# Reading the interface of a minibinder against ribosomal protein bL25

The starting design is a 64-residue minibinder with three helices, set against the bacterial large ribosomal subunit protein bL25.

Target sequence: MKQVEMTVQVREKTGKEVARKLRRQGLLPAIIYGRETENIPLAVEANELKKILFRHRGEQLIFNLNLKNNGSESRKMAIVKEIQAHPVTDEPLHVDFYEVSLEREIEVEVPVEIVGKAKGMERGGILEVITRELTISCLPMAIPNSIKIDVSSLDIGDSFHVEDLPAMEGIRVLDPPKTTILTIVSPEEEEEAPTEEALETEVIAKGKKKEESE

Starting binder: PTFEEFMKQLHEFLVAAVDNGADYEATRLEANERFYNFARGSPDYEEYYAEFMMLMREFRLLYQ

The predicted pose of the binder on its target:
């Protein structure tokens, strides 16, 4: 868990036209809210936020926000709850900050990280990740960067569910226990029967051998 | 190195390039070369390429 500093501007005007004007000025419309905090519209420096997120890629961050409002300043600790991004360009369009207290548990989504190589993948199986993030409850300082799942023992036809997760100190997983996180499937699942038939010929065996030697 | 280690090293290279004000195109070309040298001939090339491209899309956003 890392903390970063960021200065943000409190804004009074909201709306689609205001948001477009902010983006033209290099600003990103944002909001901060929390258990005891009214929704406060913010404007943040788009490139500063992008650099922070890129520098800390794969890490969970607590932002120490310095909120400036026409000569007054206040500080709030927050996490990024959601980033709305353009579906084609991935450019951030809006950011939701959620105010946190170091003494209160919060609910966050944390990515799943696959560790090891499954036995089924050595036999040509494909690891399919069904659930890429898990919702957990924990204290802000206890937020893990990822939830690691060791897939070394899994073979074709096996699945890993939320209930199969090891106990994690101070962390409570909120996703339903029967939720599938990942599965190992046969590589011909999306192919037609004729392709499957061709894979069993001696031509397939020779092609496989050539691929390994290169 | 493992793919995880390679991607971590590549990410560190990109962060340093941003910090030092390196040329975008030159940095992108170097990153591409590093990826291809690492992934050349791997049976997992398609998976590696997808994750590499996600990192490079995030990097490009810093220059828009």

Binder helices 1 and 3 surround target Phe54 with His11, Leu14, Val15, Leu55, Glu58, Phe59 and Leu62. Around this cluster, binder Asp19, Arg57 and Glu58 form salt bridges with target Arg55, Asp90 and Arg57, respectively. Note that each chain has an Arg57.

All structures and binding effects here are computed, not measured. Each mutant is built on, and compared with, the best design so far.

## 1. Leu14Glu+Val18Ile

Q: Does Leu14Glu+Val18Ile gain or lose affinity?

A: It loses much of its predicted affinity and is dropped. In helix 1, binder Leu14 rests on target Phe54 and binder Val18 on target Lys51; the mutant has no reliable placement. Burying a charge beside the ring may be responsible, but neither substitution is tested alone.

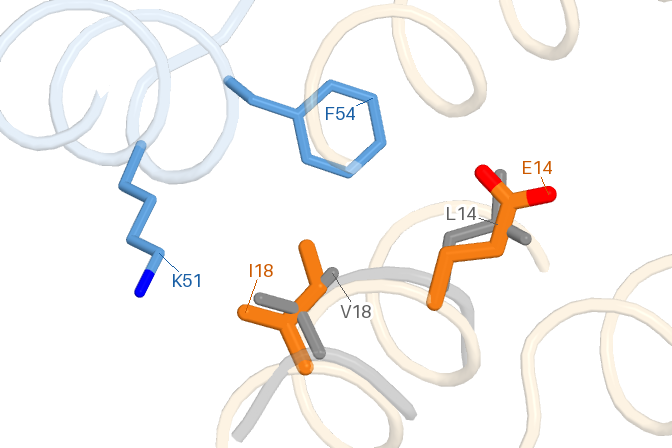
Leu14Glu+Val18Ile is shown with old side chains in gray, new ones in orange, and target Lys51 and Phe54 in blue. Throughout, dashed lines are the polar contacts of just the one model drawn; some don't hold up in repeat predictions, and the text doesn't count them.

## 2. Arg57Gln+Glu58Lys

Q: How would binding shift with Arg57Gln+Glu58Lys?

A: It would likely weaken sharply, so both are discarded. No convincing complex forms. These helix 3 positions originally pair with target Asp90 and Arg57, and neutralizing one charge while reversing the other plausibly breaks both bridges.

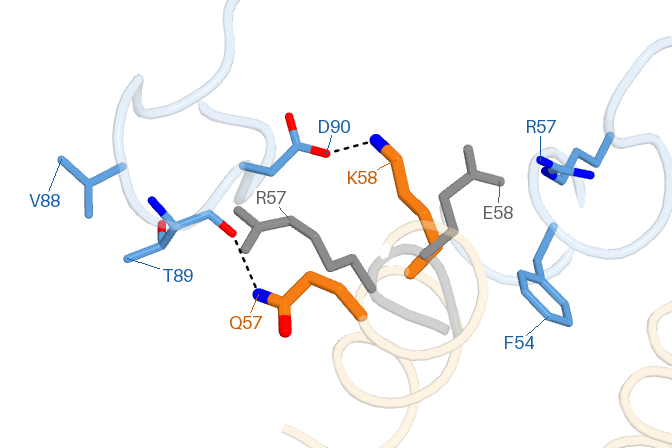
Arg57Gln+Glu58Lys appears with target Phe54, Arg57, Val88 and Asp90.

## 3. Glu4Lys+Leu29Arg

Q: With Glu4Lys+Leu29Arg, does the binder become less sticky?

A: No, it is predicted to become stickier, and both substitutions carry forward. In helix 1, Lys4 turns a like-charge encounter with target Glu113 into a salt bridge. That may help, though a contribution from helix 2 position 29, which has no lasting contact before or after, cannot be excluded.

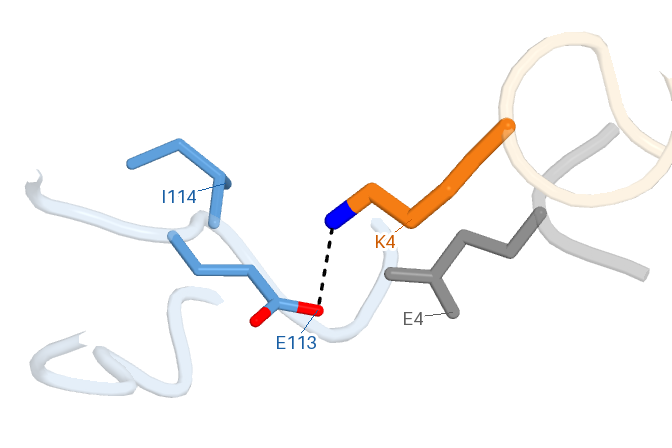
Glu4Lys appears with target Glu113 and Ile114.

## 4. Leu55Val+Leu61Tyr

Q: How does Leu55Val+Leu61Tyr rate for binding?

A: Very harmful, most likely, so the leucines stay. Binder Leu55 touches target Phe54 and Arg57, while binder Leu61 meets target Lys50, Asp90 and Glu91. The mutant cannot be placed reliably; valine may reach too little, or tyrosine may crowd its neighbors.

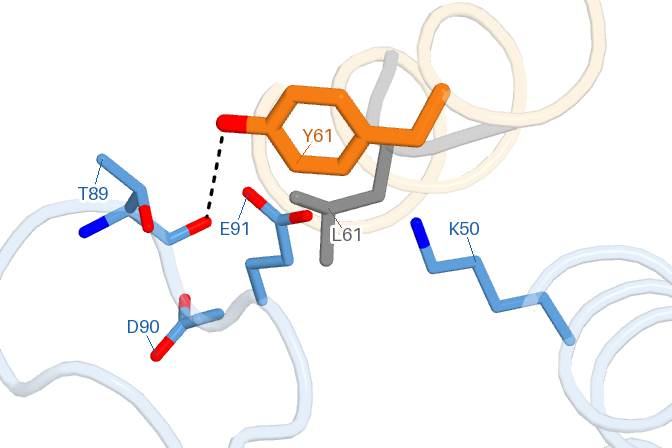
Leu61Tyr appears with target Lys50, Asp90 and Glu91.

## 5. Leu62Pro

Q: Does Leu62Pro gain or lose affinity?

A: Neither; predicted affinity is about conserved, and leucine stays. Proline keeps contact with target Lys50 and Lys51 but leaves target Phe54, which binder Val18 now touches. Proline usually disrupts helices, but may cost little so near the end of helix 3.

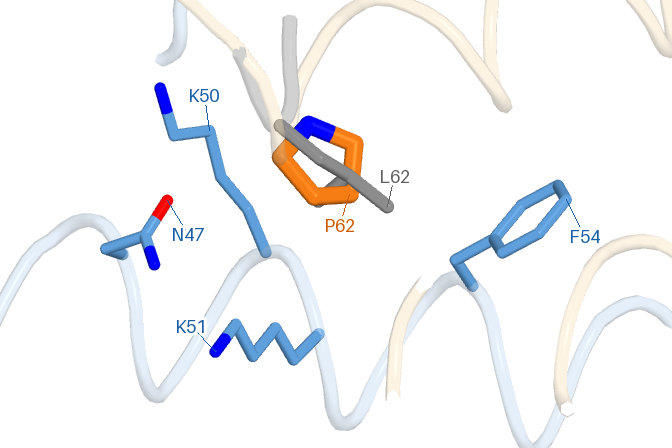
Leu62Pro appears with target Lys50, Lys51 and Phe54.

## 6. Arg40Lys

Q: How would binding shift with Arg40Lys?

A: It would probably strengthen, and Lys40 is kept. This binder loop position remains positive and has no persistent target partner in either form, so the contacts do not explain the gain.

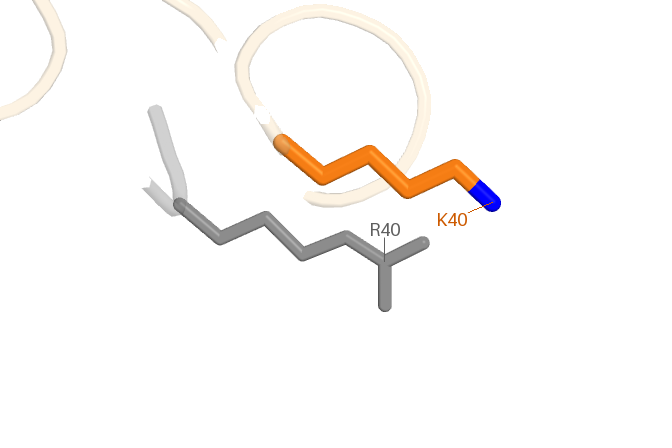
Arg40Lys appears with no target residue close enough to draw.

## 7. His11Lys+Glu58Arg

Q: Does His11Lys+Glu58Arg make the binder less sticky?

A: Yes, far less by prediction, and it is dropped. Binder His11 hydrogen-bonds to the backbone of target Phe54, and binder Glu58 pairs with target Arg57. The mutant finds no dependable position, perhaps because target Arg55 and Arg57 repel the added positive charges.

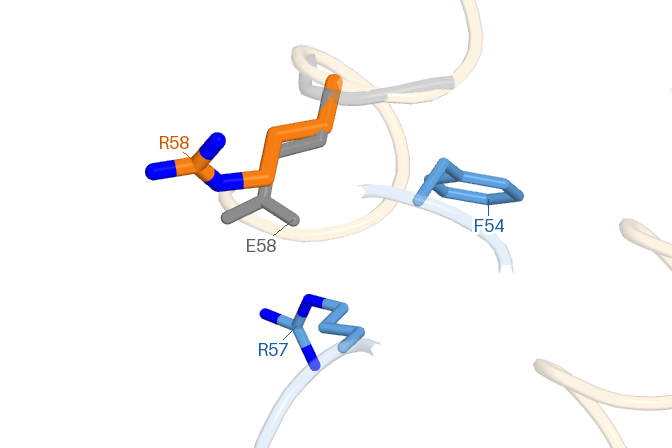
Glu58Arg, laid onto the earlier design's pose, appears with target Phe54 and Arg57.

## 8. Leu62Trp

Q: How does Leu62Trp rate for binding?

A: Very harmful, most likely, so it is discarded. Binder Leu62 fits among target Lys50, Lys51 and Phe54, whereas tryptophan yields no trustworthy arrangement. Since the smaller proline is tolerated, excess bulk is a reasonable explanation.

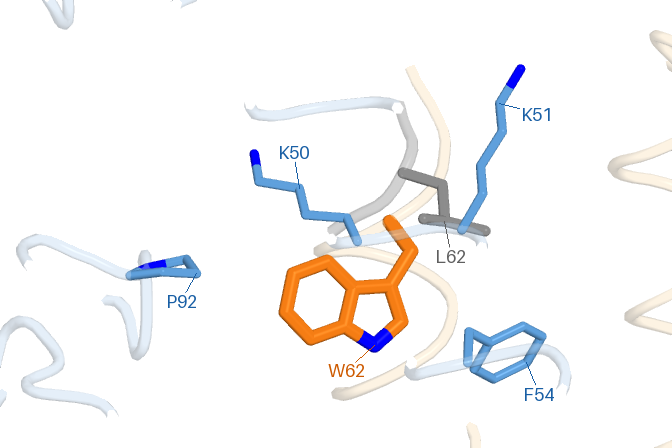
Leu62Trp appears with target Lys50, Lys51, Phe54 and Pro92.

## 9. Glu46Asn

Q: Does Glu46Asn gain or lose affinity?

A: It gains predicted affinity and carries forward. Glu46, in binder helix 3, has no steady partner, but Asn46 lies against target Leu199 as the binder repositions. A neutral amide may suit that hydrophobic neighbor better than a carboxylate does.

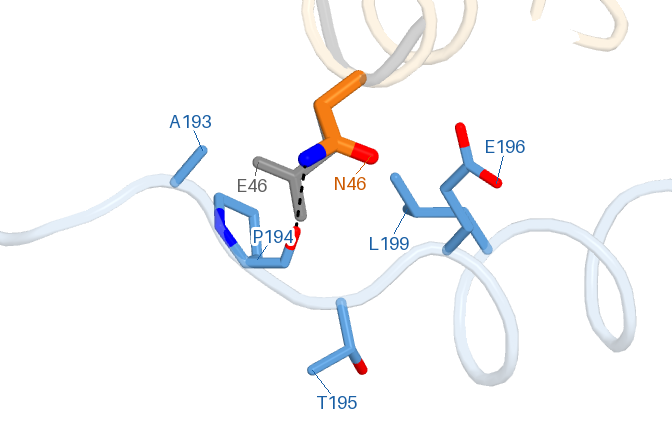
Glu46Asn, with the old binder laid onto the new pose, appears with target Thr195, Glu196 and Leu199.

## 10. Glu12Asp

Q: How would binding shift with Glu12Asp?

A: It would probably not shift, and Glu12 stays. The binder's placement changes, but neither acid at this helix 1 position engages the target consistently, so side-chain length seems unimportant.

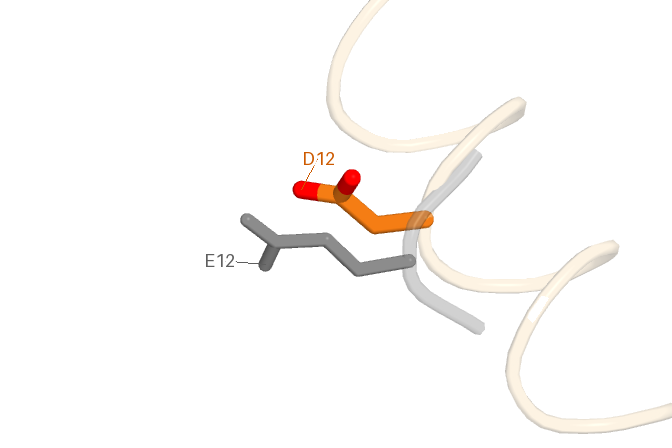
Glu12Asp appears with no target residue close enough to draw.

## 11. His11Phe+Glu58Lys

Q: With His11Phe+Glu58Lys, does the binder become less sticky?

A: Yes, it is predicted to be much less sticky, and neither is kept. No clear binding mode emerges. Phenylalanine cannot reproduce histidine's hydrogen bond to the target Phe54 backbone, and lysine cannot replace glutamate's bridge to target Arg57; either could matter.

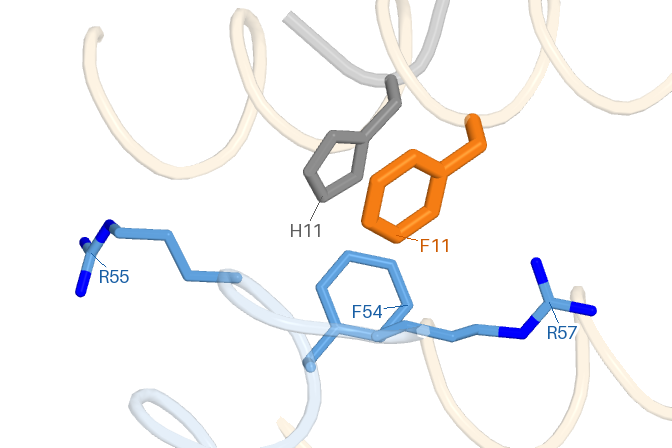
His11Phe appears with target Phe54, Arg55 and Arg57.

## 12. Gly21Glu

Q: How does Gly21Glu rate for binding?

A: Neutral, most likely, and glycine stays. The binder sits differently, but this loop position has no regular target contact with either residue, which may explain why it accepts a charge.

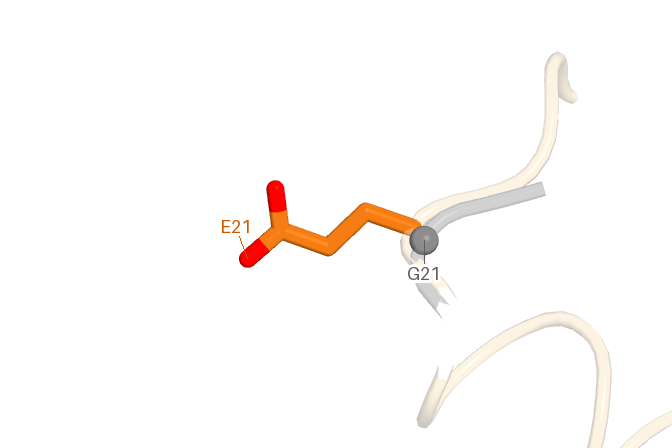
Gly21Glu appears with no target residue close enough to draw.

## 13. Tyr36Leu+Leu55Phe

Q: Does Tyr36Leu+Leu55Phe gain or lose affinity?

A: It loses predicted affinity and is dropped. Like leucine, binder Phe55 touches target Phe54 and Arg57, but the binder moves: its Glu58 loses packing against target Arg57, while its own Arg57 gains a hydrogen bond to the target Val88 backbone. The larger ring may disturb the fit, or helix 2 position 36, without stable contacts either way, may act indirectly.

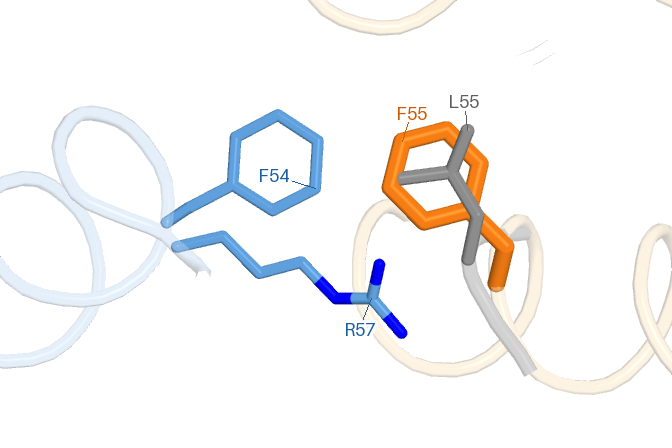
Leu55Phe appears with target Phe54 and Arg57.

## 14. Phe59Leu

Q: How would binding shift with Phe59Leu?

A: It would probably hold level, and Phe59 stays. Despite a changed placement, leucine still reaches target Phe54 from helix 3, suggesting that hydrophobic contact suffices here without an aromatic ring.

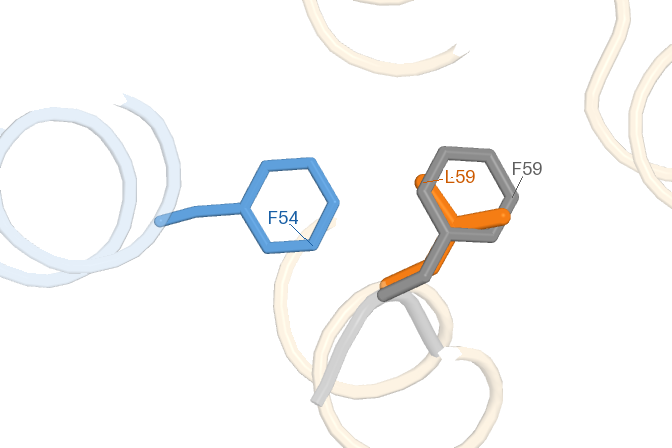
Phe59Leu appears with target Phe54.

## 15. Asn46Met+Leu62Glu

Q: Does Asn46Met+Leu62Glu make the binder less sticky?

A: Yes, modelled binding falls steeply, and both are discarded. Binder Asn46 meets target Leu199, and binder Leu62 meets target Lys50, Lys51 and Phe54; the mutant's placement is uncertain. Glutamate may be unwelcome beside the ring despite the nearby lysines, though methionine could share the blame.

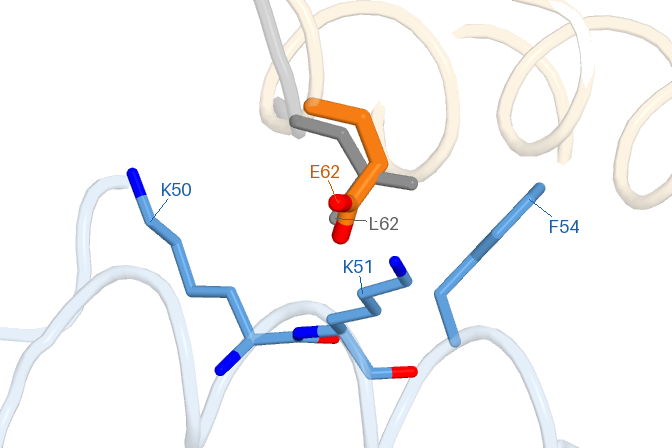
Leu62Glu appears with target Lys50, Lys51 and Phe54.

## 16. His11Arg

Q: How does His11Arg rate for binding?

A: Very harmful, most likely, so histidine stays. Binder His11 nestles against target Phe54 and Arg57 while hydrogen-bonding to the former's backbone, and replacing it alone leaves no credible complex. A need for a compact polar ring would also fit the lysine and phenylalanine mutants.

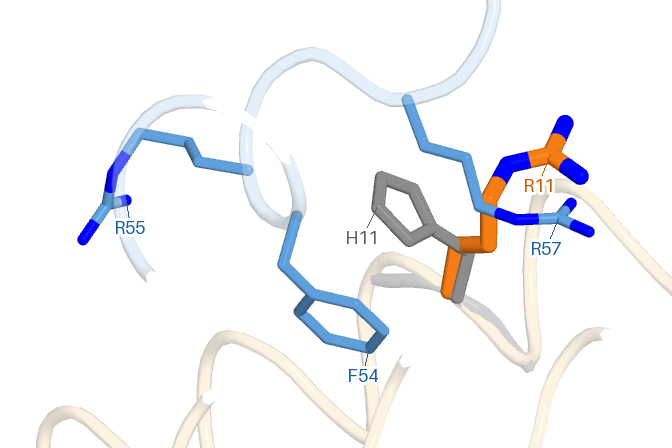
His11Arg, laid onto the earlier design's pose, appears with target Phe54, Arg55 and Arg57.

## 17. Arg28Gln+Leu61Asn

Q: Does Arg28Gln+Leu61Asn gain or lose affinity?

A: Neither; computed affinity is about conserved, and the pair is not adopted. As the binder shifts, Asn61 keeps the backbone hydrogen bond to target Lys50 and contact with target Glu91. It trades packing against target Asp90 for a possibly compensating hydrogen bond to the target Thr89 backbone. Position 28 in helix 2 remains unengaged.

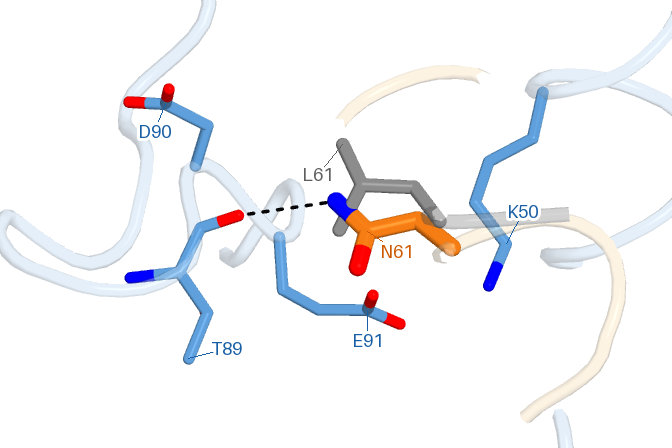
Leu61Asn appears with target Lys50, Thr89, Asp90 and Glu91.

## What this target wants

The best design overall is mutant 9, carrying Glu4Lys+Leu29Arg+Arg40Lys+Glu46Asn. Its predicted binding is far better than the start's, and its interface is confidently modelled.

Final binder: PTFKEFMKQLHEFLVAAVDNGADYEATRREANERFYNFAKGSPDYNEYYAEFMMLMREFRLLYQ

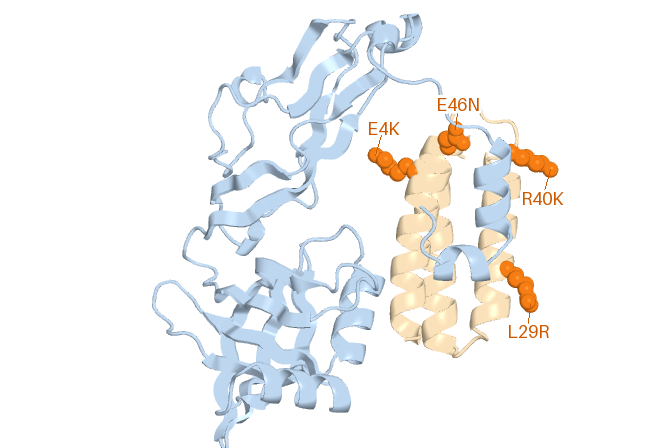
The final complex shows the target in pale blue and the binder in pale orange, with side chains that differ from the start as orange spheres.

The predictions favor a hydrophobic cradle for target Phe54, built from binder positions 14, 15, 55, 59 and 62, with histidine at 11 bonding to the target backbone. Position 59 accepts leucine, and 62 accepts proline.

Around it, they favor complementary charges: binder Lys4, Asp19, Arg57 and Glu58 opposite target Glu113, Arg55, Asp90 and Arg57, although no mutant isolates these bridges. Neutral Asn46 is favored beside target Leu199, and binder Tyr49 and Met53 extend the final interface to target Glu202 and Glu214. Binder Lys40 is favored without an evident contact.

The predictions argue most directly against arginine at 11 and tryptophan at 62. Paired substitutions also caution against acids at 14 or 62, positive charge at 58, and resizing binder Leu55.